# Editing a nanobody against a bacteriophage protein

A phenylalanine near the end of a helix marks this site on a bacteriophage protein, with hydrophobic neighbours beside it and acidic residues farther out. The binder was a 123-residue nanobody, numbered sequentially along its chain. All structures and binding effects here were estimated by modelling, and none was tested experimentally.

Target sequence: MLNLKAVTAGLATVAALISAPSAHADRVDDYVAAYGQDAICPVLDEYPTNAGILGIVNHLVDSEGFTSYSAGLVIAHSVILFCPKHVSVLRKFADTYNGTRSV

Starting nanobody: QVQLVESGGGLVQAGGSLRLSCAASGAVSILNAITWFRQAPGKEREFVAAVSLVADVTTYLPSVKGRFTISRDNAKNTVYLQMSSLKPEDTAVYYCGGVTDDGVRRRDDYKYWGQGTQVTVSS

Co-folded model of the target and the binder:
Amino acid sequence: MLNLKAVTAGLATVAALISAPSAHADRVDDYVAAYGQDAICPVLDEYPTNAGILGIVNHLVDSEGFTSYSAGLVIAHSVILFCPKHVSVLRKFADTYNGTRSV
Amino acid sequence: QVQLVESGGGLVQAGGSLRLSCAASGAVSILNAITWFRQAPGKEREFVAAVSLVADVTTYLPSVKGRFTISRDNAKNTVYLQMSSLKPEDTAVYYCGGVTDDGVRRRDDYKYWGQGTQVTVSS
């Protein structure tokens, strides 16, 4: 049940965080701290593509129980903190799937 | 080409506070983030906190959330780790590491690393 617009919204709010009062916000930060540089970044190093991002999103949603939006946040924060060269592929992903973003 | 120097460690009683500094010099413009790690005797190095130098993003080890605050002063090329409500299990050597555009793959793969500063928390 992957909501690509929600994923894109999570990725696109990198510079302006949307407040999300829930226990899920703590899980995002915990996951970034635990796996951002040791798992997220290495996958993107090998697969710096939309498919690589979707692979990570599918894992986070299907195996770790994140929402599509919070999976996007996990990836965005991991890249900003630990592998900033991948900001461009995140931006391209967001443009591909949120190019019809309203407003 | 970038040097990182930690300072501010010391001996403190449980419940006390310390502020660590990570001062960067040299080609500092290549740094995109600073990460704090700690290593207690006989244990692997443990991530503590990270801050982006180019965006408003931070993250913390769950066990230090609410007690530690990472911040930056870009004018001084310095990152701080404010530690409050210290516990004996926070005892470790604290290191800062630098993240460049190449990124990092593992905690031990940092190209730019400080010498460490000892924090000892007694009961």

At the start, that phenylalanine, target F82, lay against binder F47, A50, V99 and V104. CDR2 covered target H77, I80 and L81, while binder K65, R105 and R107 formed salt bridges with target D30, D45 and D38, respectively. Each design was made from the best so far, called the parent.

## V51I/R107P

In CDR2, V51 grazed target L81; in CDR3, R107 paired with target D38. The binder with V51I/R107P was predicted to match the parent, which stayed. I51 remained peripheral and P107 made no steady contact, so the salt bridge seemed dispensable in this combination.

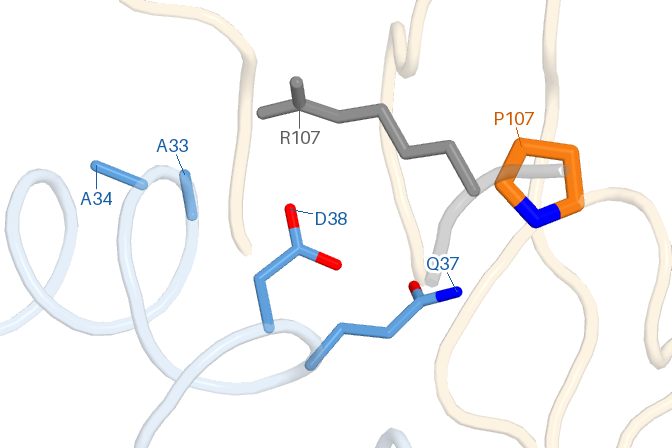
R107P near target Q37 and D38, with the old side chain gray, the new one orange and target residues blue. Dashes in these pictures mark polar contacts in a single prediction; a bond that most other predictions lack is treated as absent in the text.

## R107L

The arginine facing target D38 next became leucine on its own. In the model, this appeared to impair binding, and it was dropped. The salt bridge vanished, and binder V104 stopped packing on target Q37. Since the proline design had also lacked the bridge, leucine's greasy side chain may have been an added liability beside polar residues.

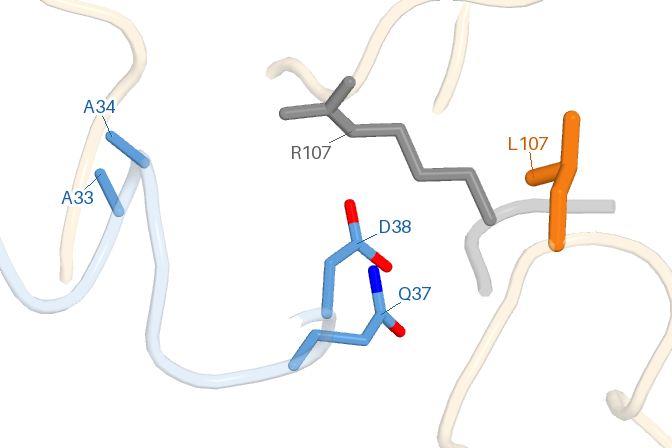
R107L near target Q37 and D38.

## V99I/D101G

In CDR3, V99 packed on target F82, and D101 brushed target P84 and K85. Predicted binding after V99I/D101G was reduced, and the parent stayed. I99 held no steady contact, G101 only skimmed P84, and binder A33 and A50 lost target L81. A bulkier side chain or a looser backbone could have unsettled the fit.

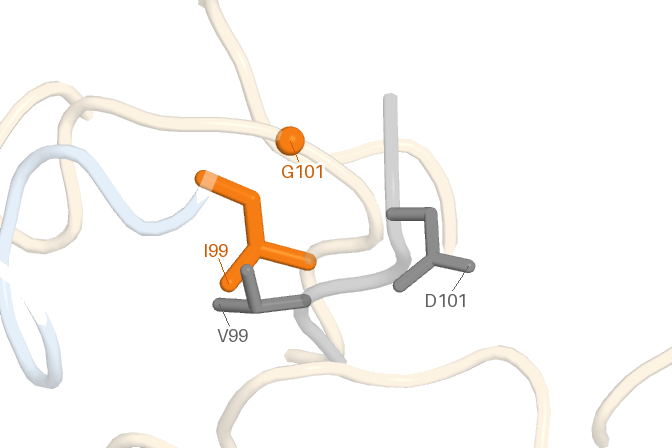
V99I/D101G, with the old binder laid onto the new pose and no target residue near enough to draw.

## N32F

N32, in CDR1, packed on target P84. Introducing N32F raised predicted binding, making this the new parent. F32 kept that contact, and binder D101 gained packing on target K85. An aromatic face probably suited the nonpolar proline ring better than an amide did.

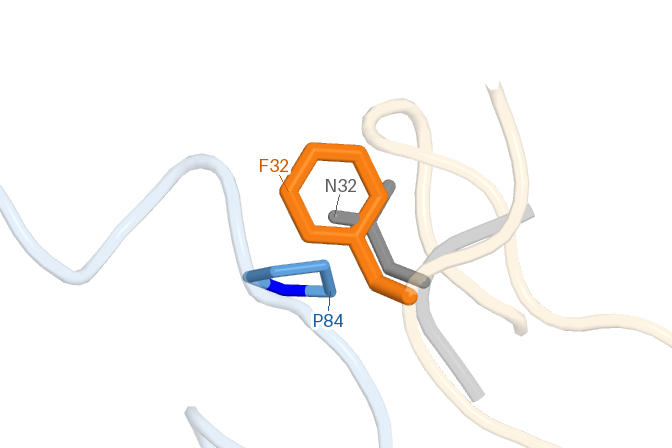
N32F beside target P84.

## D102G

D102, in CDR3, made only glancing contact with target K85. The binder with D102G was predicted to underperform the parent by a wide margin and was discarded. The pose shifted: G102 skimmed target L81, F82 and P84, while binder F47 lost target A33 and F82. Glycine may have loosened the loop or removed a useful negative charge near the lysine.

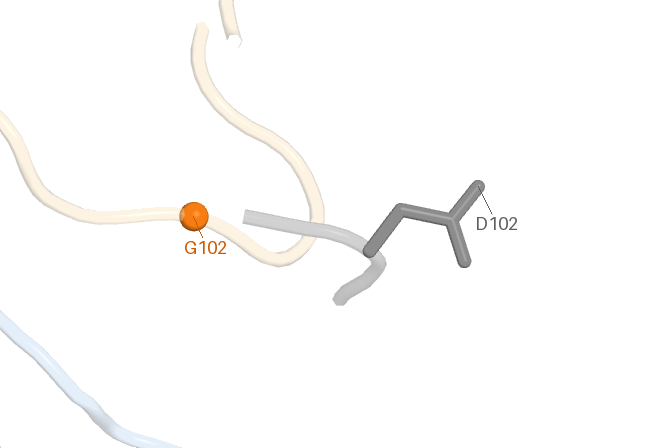
D102G, with the old binder laid onto the new pose and no target residue near enough to draw.

## T58M

T58, in CDR2, lay at the fringe of target D29 and L81. Modelled T58M appeared to leave binding unaffected, so the parent stayed. Methionine touched the same residues just as lightly, apparently finding nothing to fill.

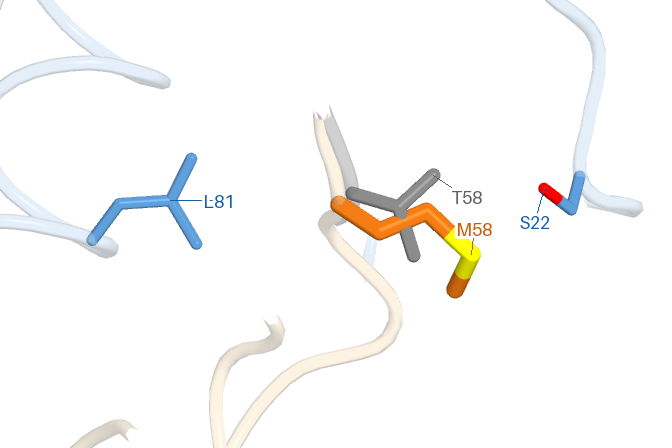
T58M near target S22 and L81.

## D102E

The aspartate skirting target K85 was lengthened to glutamate. Computed binding after D102E was essentially unchanged, and the edit was not kept. E102 also only brushed K85. Together with the glycine result, this suggested that charge or backbone restraint mattered more here than length.

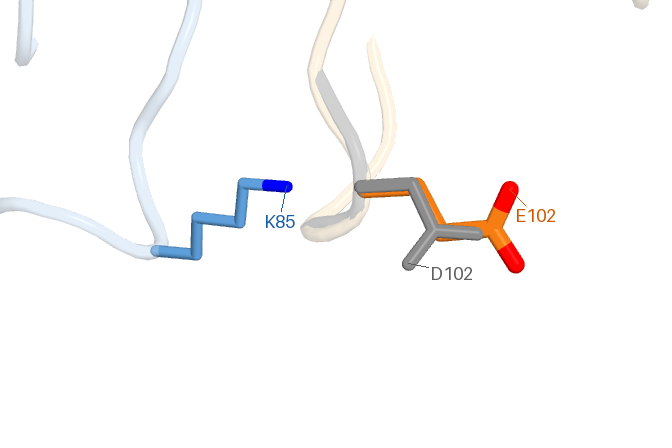
D102E beside target K85.

## S52K/Y110E

S52, in CDR2, grazed target I80 and L81, while Y110, in CDR3, hydrogen-bonded to target Q37. Introducing S52K/Y110E sharply lowered predicted binding, and the pair was rejected. No reliable pose emerged. Lysine may have crowded a hydrophobic patch, or glutamate may have been repelled by target D38.

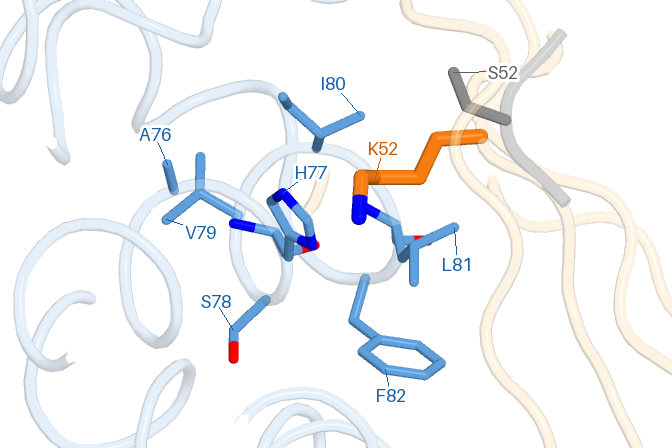
S52K laid onto the earlier pose, near target H77, I80, L81 and F82.

## R105S/R106G

In the current parent, these CDR3 arginines were loosely engaged: R105 skimmed target Q37, D38 and D45, and R106 skimmed D38. The binder with R105S/R106G was predicted to outbind the parent and replaced it. S105 packed on target C41 and P42 and hydrogen-bonded to D45, while G106 made a backbone-to-backbone bond with Q37. Binder R107 added a backbone bond to D38, though a few contacts elsewhere lapsed. Smaller residues probably let the loop settle closer, but neither edit could be credited alone.

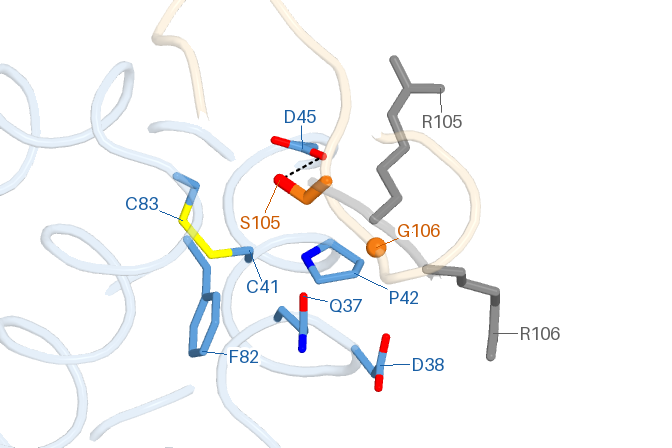
R105S/R106G near target Q37, D38, C41, P42 and D45.

## V57L

V57, in CDR2, packed on target H77, I80 and L81. In the model, V57L appeared to leave binding as it was, and valine was retained. Leucine reached the same residues, while binder T59 lost target V32. Either aliphatic side chain seemed adequate for this patch.

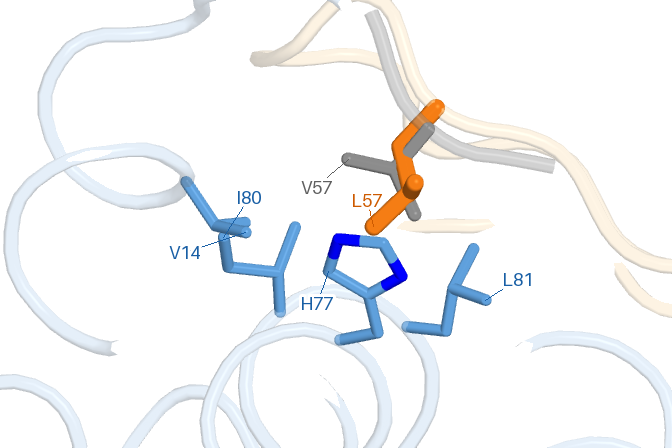
V57L against target H77, I80 and L81.

## D56G

D56, in CDR2, had no lasting contact with the target. Predicted binding after D56G was reduced, so the parent stayed. Glycine made no steady contact either, and the contacts did not explain the loss.

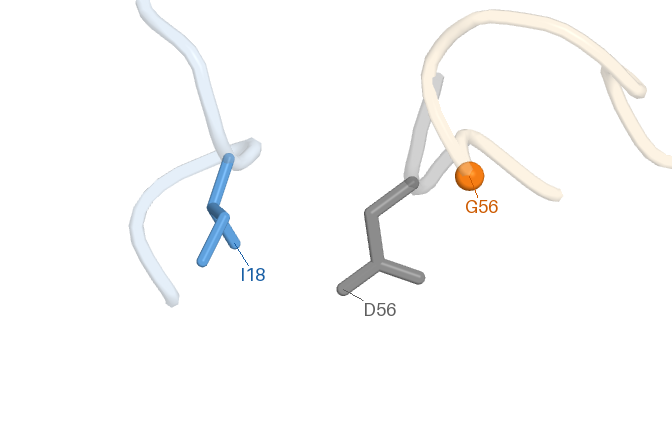
D56G near target I18.

## F32M/S52D

F32 rested on target P84, and S52 lay at the edge of target I80 and L81. Introducing F32M/S52D greatly lowered predicted binding, and both edits were dropped. The complex could not be modelled with confidence. Both designs with a charge at position 52 had now fared badly, hinting at a poor fit to its hydrophobic neighbours, although each carried a second edit.

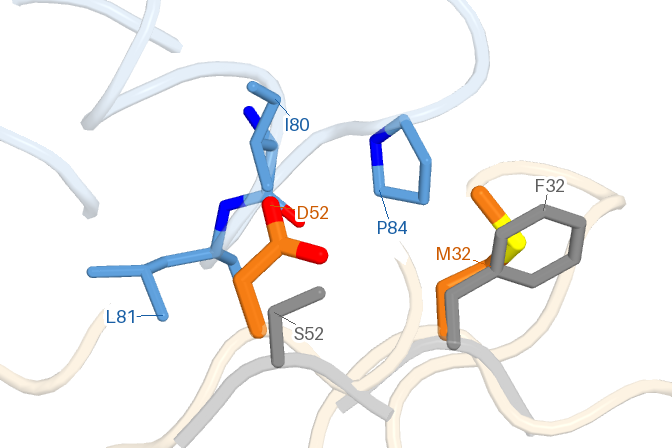
F32M/S52D laid onto the earlier pose, near target I80, L81 and P84.

## T59Y/V99W

T59, in CDR2, hydrogen-bonded to the backbone of target D29 and packed on target V32, A33, L81 and F82. V99 packed on target F82 and P84. The binder with T59Y/V99W was predicted to fall far short of the parent and was set aside. It had no dependable pose, plausibly because one or both large rings overfilled a snug position.

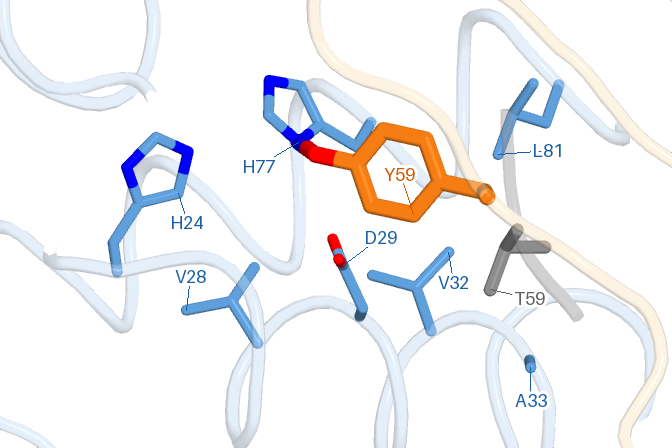
T59Y among target D29, V32, A33, H77 and L81.

## V57P/T100I

V57 covered target H77, I80 and L81, while T100, in CDR3, brushed target P84. Modelled together, the edits appeared to impair binding severely, and the parent stayed. No convincing pose was found. Proline may have distorted CDR2 where leucine had been tolerated, though T100I could also have been responsible.

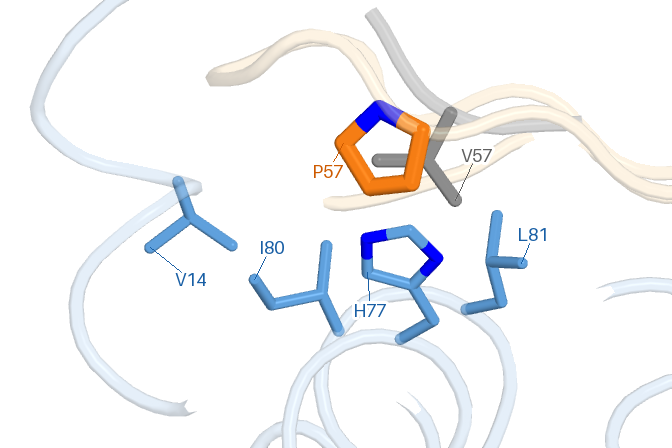
V57P near target H77, I80 and L81.

## D101S

D101 packed on target P84 and K85. Predicted binding after D101S was improved, and this design became the parent. S101 formed a backbone-to-backbone hydrogen bond with K85, as did binder V104 with target F82. Binder T59 and K65 gained polar contacts with target D29, while a few other contacts faded. Serine may have allowed close backbone pairing without the floppiness of glycine.

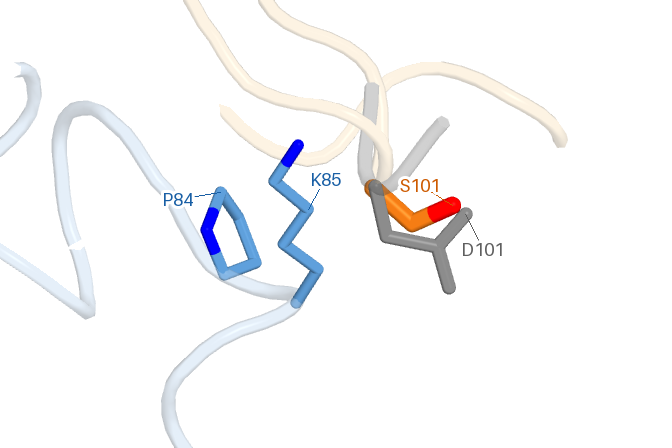
D101S beside target P84 and K85.

## S101P/Y110N

S101 paired with the backbone of target K85, and Y110 both hydrogen-bonded to and packed on target Q37. Introducing S101P/Y110N lowered predicted binding steeply, and the parent stayed. N110 kept the hydrogen bond but not the packing. P101 lost its backbone bond, as did binder V104 with target F82. Proline lacks an amide hydrogen and restricts the backbone, which may have disrupted the pairing, though its effect was not isolated.

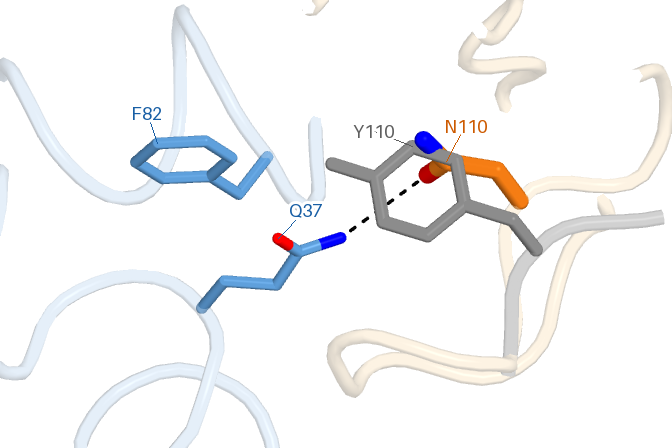
Y110N near target Q37 and F82.

## What the target wanted

The best design carried N32F/D101S/R105S/R106G. It had a confidently modelled interface and was predicted to bind far better than the starting nanobody.

Final sequence: QVQLVESGGGLVQAGGSLRLSCAASGAVSILFAITWFRQAPGKEREFVAAVSLVADVTTYLPSVKGRFTISRDNAKNTVYLQMSSLKPEDTAVYYCGGVTSDGVSGRDDYKYWGQGTQVTVSS

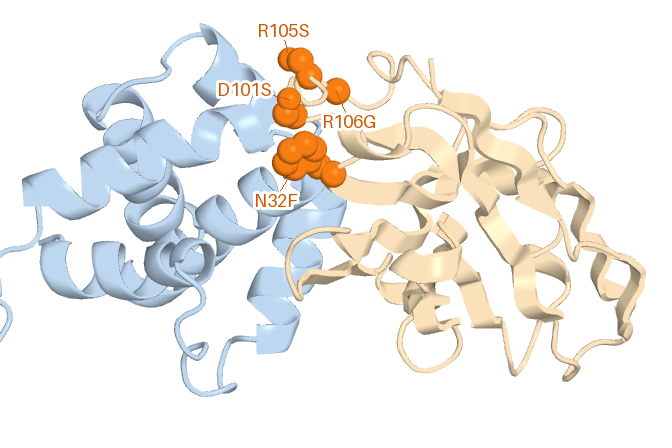
The final complex, with the target pale blue, the binder pale orange and side chains that differ from the start as orange spheres.

The predictions favored close hydrophobic cover of target L81 and F82, supplied by binder A33, F47, A50, V57, V99 and V104. They favored an aromatic residue at binder position 32 against target P84, valine or leucine at 57, and a compact threonine at 59. Binder K65 met target D29 and D30, and binder Y110 lay on target Q37.

In CDR3, the models preferred small residues that permitted close hydrogen bonding: S101 to target K85, S105 to target D45 and G106 to target Q37. Designs with glycine at binder positions 56 or 102, or leucine at 107, were disfavored. Paired edits also cautioned, less conclusively, against charge at 52, extra bulk at 59 or 99, proline at 57 or 101, and replacing the tyrosine at 110.